A binder for this site on a thymidine kinase from unclassified Flavobacteriales faced a mixed chemical problem. Aromatic and aliphatic side chains, which favor being covered, lay among lysines, arginines and a glutamate, which need water or a polar partner. The starting binder was a 112-residue nanobody, numbered here sequentially along its chain rather than by an antibody scheme. All structures and outcomes were computed, so each verdict reflects a predicted interface and not a measured affinity.

Target sequence: MLGRIEVITGCMFSGKSTELLRRLHDVDNKFILLKPMLDIRYSLDEVITHSGEKKSAFVVNNVSEIFNKVNNIKIIGIDEAQFFSHSIIEDCLKLKKLGCTVIIAGLNKDYLNEEFKSVYGLIDIADSTTKLYAICNRCKKPASRSHRLSNETSKIFLGHKDSYEPLCKKCYENVK

Starting nanobody: EVQLVESGGGLVQAGGSLRLSCVASGITLSHRMLAWYRQPPGNERDWVATIYGGRKVYADSVKGRFTVSRDNAKNTLYLQMNSLEPEDTATYYCWDAYKDIWGQGTLVTVSS

Predicted starting complex, target first:
Amino acid sequence: MLGRIEVITGCMFSGKSTELLRRLHDVDNKFILLKPMLDIRYSLDEVITHSGEKKSAFVVNNVSEIFNKVNNIKIIGIDEAQFFSHSIIEDCLKLKKLGCTVIIAGLNKDYLNEEFKSVYGLIDIADSTTKLYAICNRCKKPASRSHRLSNETSKIFLGHKDSYEPLCKKCYENVK
Amino acid sequence: EVQLVESGGGLVQAGGSLRLSCVASGITLSHRMLAWYRQPPGNERDWVATIYGGRKVYADSVKGRFTVSRDNAKNTLYLQMNSLEPEDTATYYCWDAYKDIWGQGTLVTVSS
Repeated sequence: MLGRIEVITGCMFSGKSTELLRRLHDVDNKFILLKPMLDIRYSLDEVITHSGEKKSAFVVNNVSEIFNKVNNIKIIGIDEAQFFSHSIIEDCLKLKKLGCTVIIAGLNKDYLNEEFKSVYGLIDIADSTTKLYAICNRCKKPASRSHRLSNETSKIFLGHKDSYEPLCKKCYENVK
Repeated sequence: EVQLVESGGGLVQAGGSLRLSCVASGITLSHRMLAWYRQPPGNERDWVATIYGGRKVYADSVKGRFTVSRDNAKNTLYLQMNSLEPEDTATYYCWDAYKDIWGQGTLVTVSS
């Protein structure tokens, strides 16, 4: 029996990680939650929910590192998918063939509104995709853009959330 | 097939109230960002209110008069409109952000 791939995407502050955890808990209390090594700055092996609940996560460079764990646990969560290499796409297809439900959260575009190719590749193979919105920090309309408040220009800036704000398209265009 | 269907529009005197409903089929409305927009005659669609999780956010022109709510059991989004003014005359649309799907709209006419 084939599994399923679900993608949750959207800008920063749109609640992707919260929705990921909600779906994992809805399906089963036994799941594998993955975080990319690049994302690990302040909590090496835990994800802390808004209510303070702690959930253990496997910190991995590649999703393939957990293939030997899916005989008994068929529900897989992947957070911050934009930080994984392109191999994540093939790895998720393999998990699906093994009967796994794979629920993936990832940022679709960077602060210049340019694609994270790994996330778009996952969207292409997904059985469902959900796009989340934030609340525009300036006009309160639904927001789809991640505006960087610092002058740092790299595509990946592992700064604090205070270095970014969510903006709607109109407000984003006004500050660029 | 996913559908959003608005109802509850009509003709009302200034100062009156109406309750709009948006019933969803093919999706579950719980845990989603949902919004009401309105399109006044001859104008573009304007944002009215958003509900997302426990948060409710309103355009300044309707704050204190309009209330957005969601009934998960009935899979229905509501807009309670009080103290209506002629400027509130518009076709009202519900929007599901997750699927980027709009309803067909329901006309509200507020007479002076």

In the starting model, the nanobody's three binding loops (CDR1, CDR2 and CDR3) and part of its framework met the target. The site included a helix carrying E19, R22 and R23, a loop carrying S14, and a stretch of strands and loops from T130 to P142. Each trial mutated the baseline, meaning the best design up to that point.

The first trial was A97T in CDR3, where the alanine's methyl group rested against the target's Y133. Engineered into the baseline, the mutation loosened predicted binding. The variant had no reliable pose, so its contacts could not be read. Threonine branches close to the backbone and may have been too bulky there.

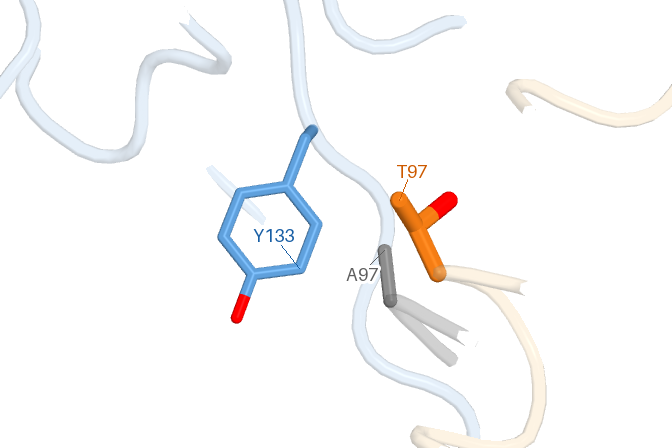
A97T beside the target's Y133, with the old side chain in gray, the new one in orange and target residues in blue. Each close-up shows one of several predicted models, with close polar atoms joined by dashes; only those that persist from model to model count as bonds in the text.

Next came A97Y, which exchanged the same methyl against Y133 for an aromatic ring. It hurt predicted binding, and the model could not place the nanobody with confidence. Two tyrosine rings can stack well, but only given room, which this position probably lacked.

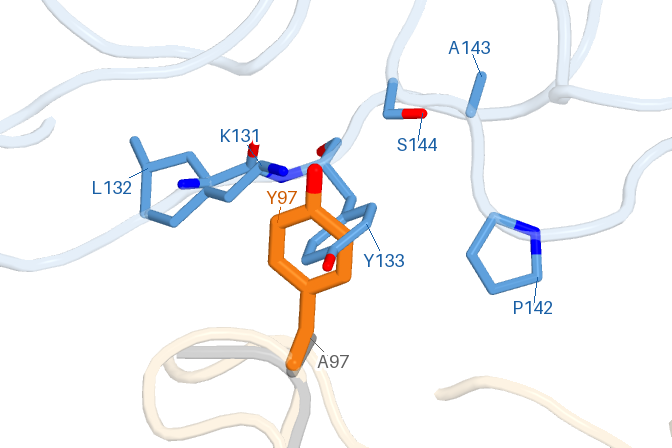
A97Y laid onto the earlier design's pose, with the target's K131, L132, Y133, P142, A143 and S144.

Y52N changed a CDR2 tyrosine that hydrogen-bonded to the backbone of the target's S14. The variant was predicted to associate less readily than the baseline, and its placement was uncertain. Asparagine can also form hydrogen bonds, but it is much shorter and may have been unable to span the gap.

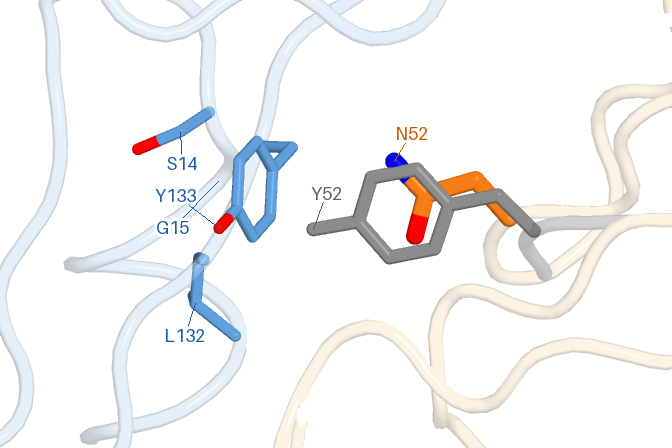
Y52N with the target's S14, G15, L132 and Y133.

R55E reversed the charge of a CDR2 residue that only grazed the target's I135. Applied to this nanobody, it yielded a looser binder in the prediction, with no dependable pose. The loss of so faint a contact did not explain the result.

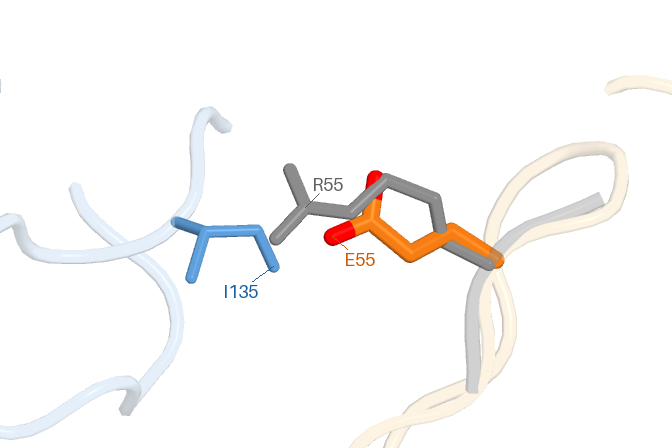
R55E laid onto the earlier design's pose, near the target's I135.

A97N put a polar amide in place of the alanine lying against the target's Y133. The mutation weakened modelled binding and left the pose unresolved. Branched, aromatic and amide side chains had now all fared worse than alanine, suggesting that their shared feature, extra size, was the difficulty.

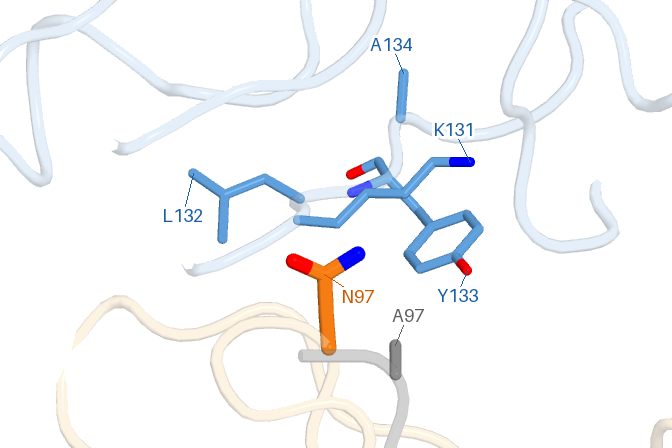
A97N with the target's K131, L132, Y133 and A134.

The following trial combined V57Y in CDR2 with K99D in CDR3. The valine had leaned on the target's K140, while the lysine had scarcely reached its T129. Together the mutations helped predicted binding, and both entered the baseline. Y57 packed against I135 as well as K140, the nanobody's M33 also gained contact with I135, and D99 had no lasting partner. A broad ring can cover both an isoleucine and the hydrocarbon stem of a lysine, which offered a plausible explanation, although the pairing left neither mutation with sole credit.

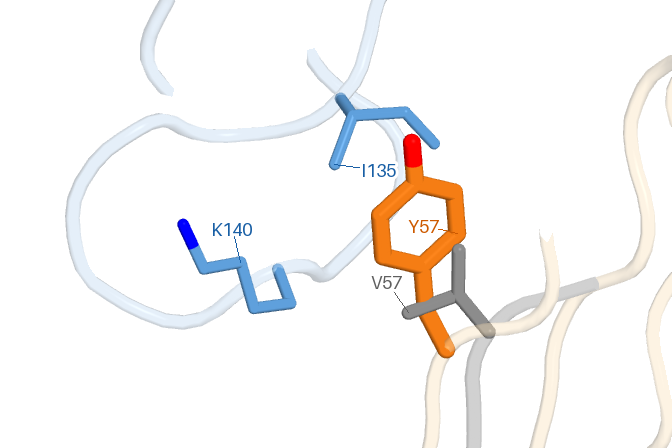
V57Y with the target's I135 and K140.

Y57L replaced that ring, spread across the target's I135 and K140, with an aliphatic branch. The variant was predicted to associate far less readily than the baseline, and no trustworthy pose emerged. Because only one residue changed, this was direct evidence for the tyrosine's importance. Hydrophobic character alone apparently did not suffice.

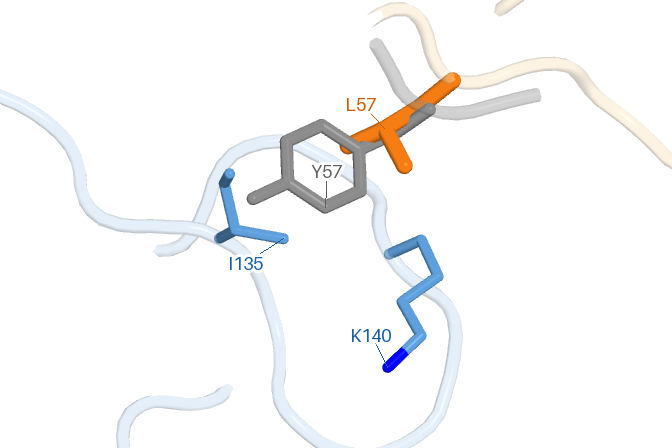
Y57L with the target's I135 and K140.

R32H altered a CDR1 arginine that had no persistent contact with the target. It yielded a much tighter predicted binder and was carried forward. H32 made no persistent contact either, and the nanobody's M33 lost its packing on I135, so the contacts did not account for the gain. An effect on loop shape, or the removal of a positive charge facing a basic site, was possible but unproven.

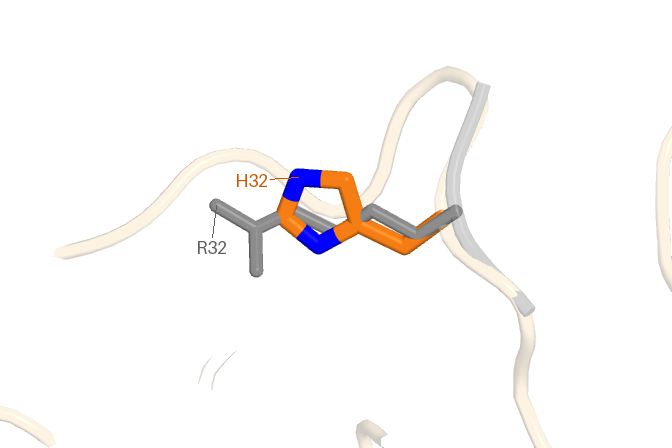
R32H, with no target residue close enough to be drawn.

Y52K returned to the CDR2 tyrosine, which in this baseline merely brushed the target's S14 and Y133. The mutation tightened predicted binding and was kept. K52 hydrogen-bonded to the backbones of both S14 and Y133 and packed against I135, while the nanobody's A97 lost its packing on Y133. Lysine probably suited this spot because its long, flexible stem could lie along the isoleucine while delivering an amino group to backbone carbonyl oxygens. The shorter asparagine would have lacked that reach.

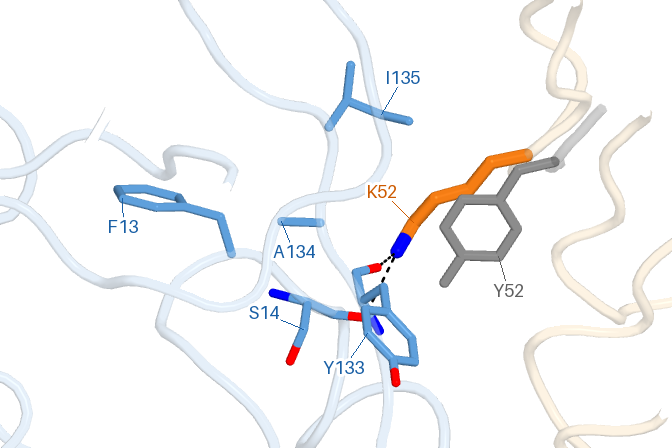
Y52K with the target's F13, S14, Y133, A134 and I135.

Y57N and Y98V were then tried together. Y57 had covered the target's I135 and K140. Y98, in CDR3, had hydrogen-bonded to the target's E19, R22 and R23 and packed against E19, T130 and L132. The pair hurt predicted binding badly. N57 retained only K140, and V98 only T130. New packing by the nanobody's R55 on I135 and A97 on Y133 did not compensate. Valine has neither the length nor the hydroxyl to engage the charged helix, but both positions shed contacts and the damage could not be divided between them.

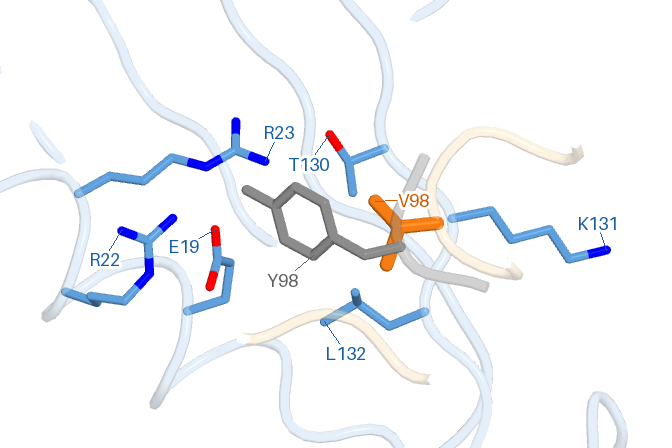
Y98V with the target's E19, R22, R23, T130, K131 and L132.

K52F substituted a nonpolar ring for the lysine that bridged the target's S14 and Y133 backbones and touched I135. The variant was expected to associate less readily than the baseline. F52 held no stable contact, although the nanobody's M33 regained I135 and A97 regained Y133. Phenylalanine has no side-chain donor, so the result supported the idea that this position needed hydrogen bonding as well as length.

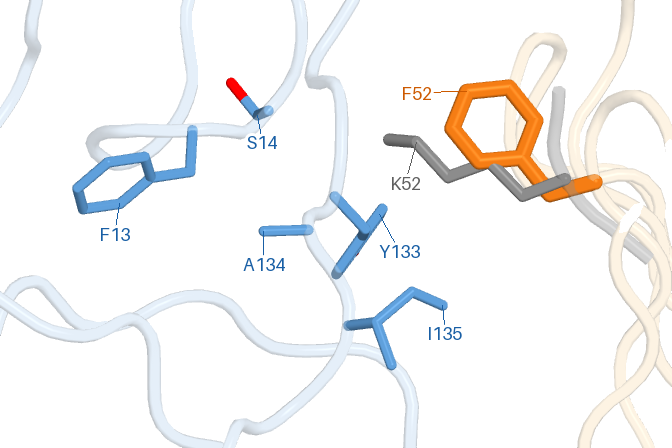
K52F with the target's F13, S14, Y133, A134 and I135.

A97R introduced a long, charged side chain where alanine now sat just within reach of the target's K131 and Y133. It yielded a far looser binder in the calculation, without a credible pose. Crowding was again the likely cause, perhaps worsened by repulsion from K131. Even with few contacts, a small residue could matter by letting its neighbors approach the target.

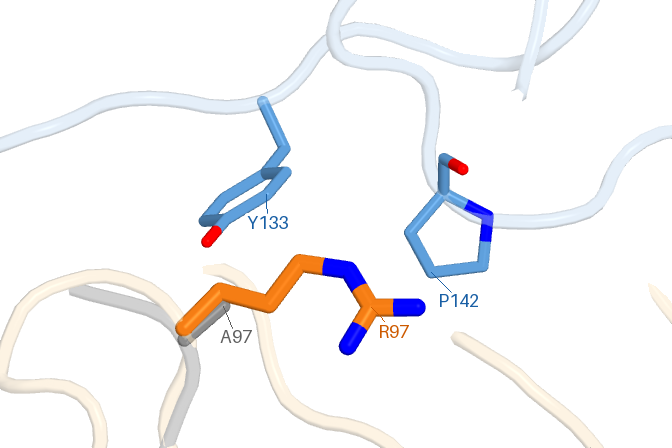
A97R laid onto the earlier design's pose, with the target's Y133 and P142.

W95F shrank the CDR3 tryptophan that lay against the target's Y133 and P142. The mutation sharply loosened predicted binding, and the model no longer settled on a docking arrangement. Tyrosine and proline both pack well against aromatic faces, and a single ring probably offered too little surface to replace tryptophan's two.

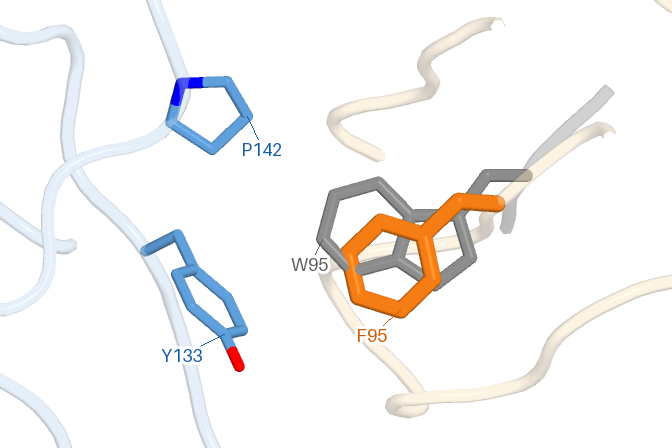
W95F with the target's Y133 and P142.

Another trial paired M33I with Y98W. The CDR1 methionine had shared the target's Y133 and P142 with W95, while Y98 had linked the E19, R22 and R23 cluster to T130 and L132. The combination greatly harmed predicted binding and gave no convincing pose. Isoleucine is more branched and less adaptable than methionine, and tryptophan is bulkier than tyrosine and lacks its hydroxyl. Either change, or both, could have been responsible.

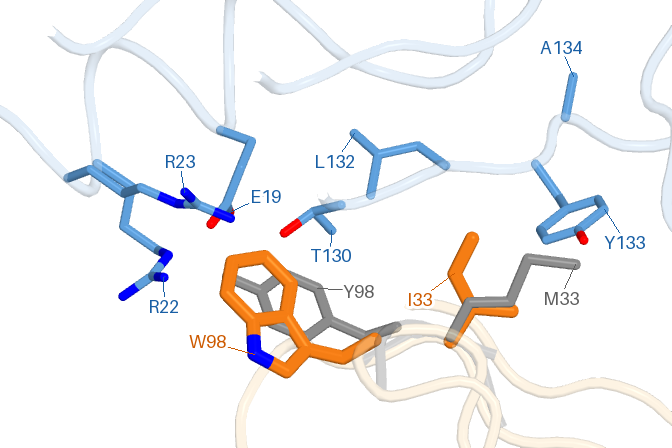
Y98W and M33I laid onto the earlier design's pose, with the target's E19, R22, R23, T130, L132, Y133 and A134.

H31E was tested alongside Y57I. In CDR1, H31 had both packed on and hydrogen-bonded to the target's R22, while Y57 had rested on I135 and K140. The variant was predicted to associate much less readily than the baseline. Although glutamate might seem a natural partner for arginine, E31 hardly met R22. I57 kept both contacts, and elsewhere the nanobody's D46 gained a salt bridge to K141 and A97 packed on Y133. Losing the histidine's hold may have contributed, but this trial could not separate that from losing the tyrosine ring.

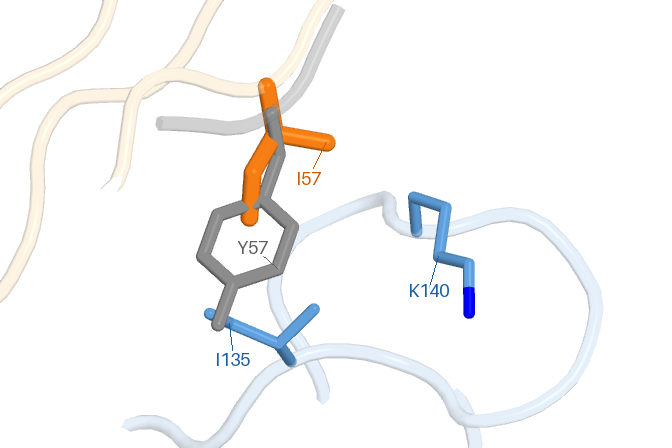
Y57I with the target's I135 and K140.

Y57R placed a positive side chain where the tyrosine covered the target's I135 and K140. Applied to the baseline, it yielded a far looser predicted binder. R57 still packed against both residues, so the list of partners did not explain the drop. Repulsion from K140 may have played a part, but uncharged leucine had also fared poorly, pointing to the ring's shape and fit as the common loss.

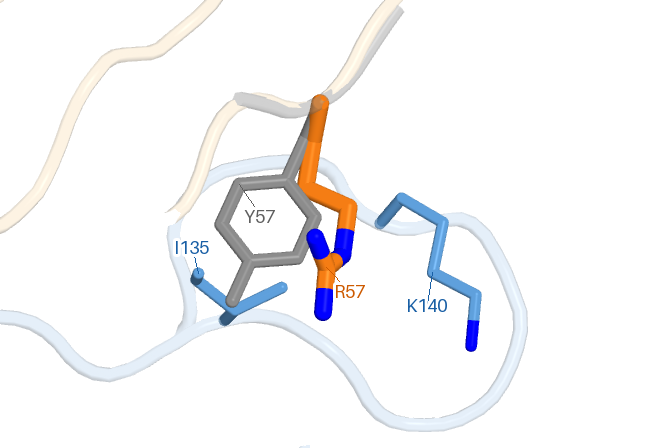
Y57R with the target's I135 and K140.

The best design overall carried R32H, Y52K, V57Y and K99D. It was predicted to bind far better than the starting nanobody, and its interface was modelled with confidence.

Final nanobody: EVQLVESGGGLVQAGGSLRLSCVASGITLSHHMLAWYRQPPGNERDWVATIKGGRKYYADSVKGRFTVSRDNAKNTLYLQMNSLEPEDTATYYCWDAYDDIWGQGTLVTVSS

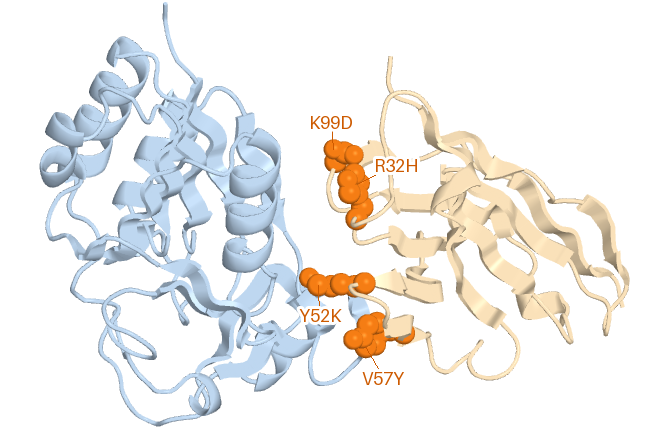
The whole final complex, with the target in pale blue, the nanobody in pale orange and the side chains that differ from the start as orange spheres.

For this target, the predictions favored broad packing surfaces combined with well-placed hydrogen bonds. The nanobody's W95 and M33 covered the target's Y133 and P142, with framework W47 alongside on K140, K141 and P142. Position 57 favored tyrosine across I135 and K140, and position 52 a long, flexible donor, lysine, reaching the S14 and Y133 backbones. Y98 and H31 engaged the charged helix, although they, like M33, were changed only in paired trials. Histidine was strongly preferred to arginine at 32, for reasons the contacts left open. The predictions argued against enlarging A97, shrinking W95, putting a short or nonpolar residue at 52, reversing the charge of R55, or trading Y57 for an aliphatic or positive side chain.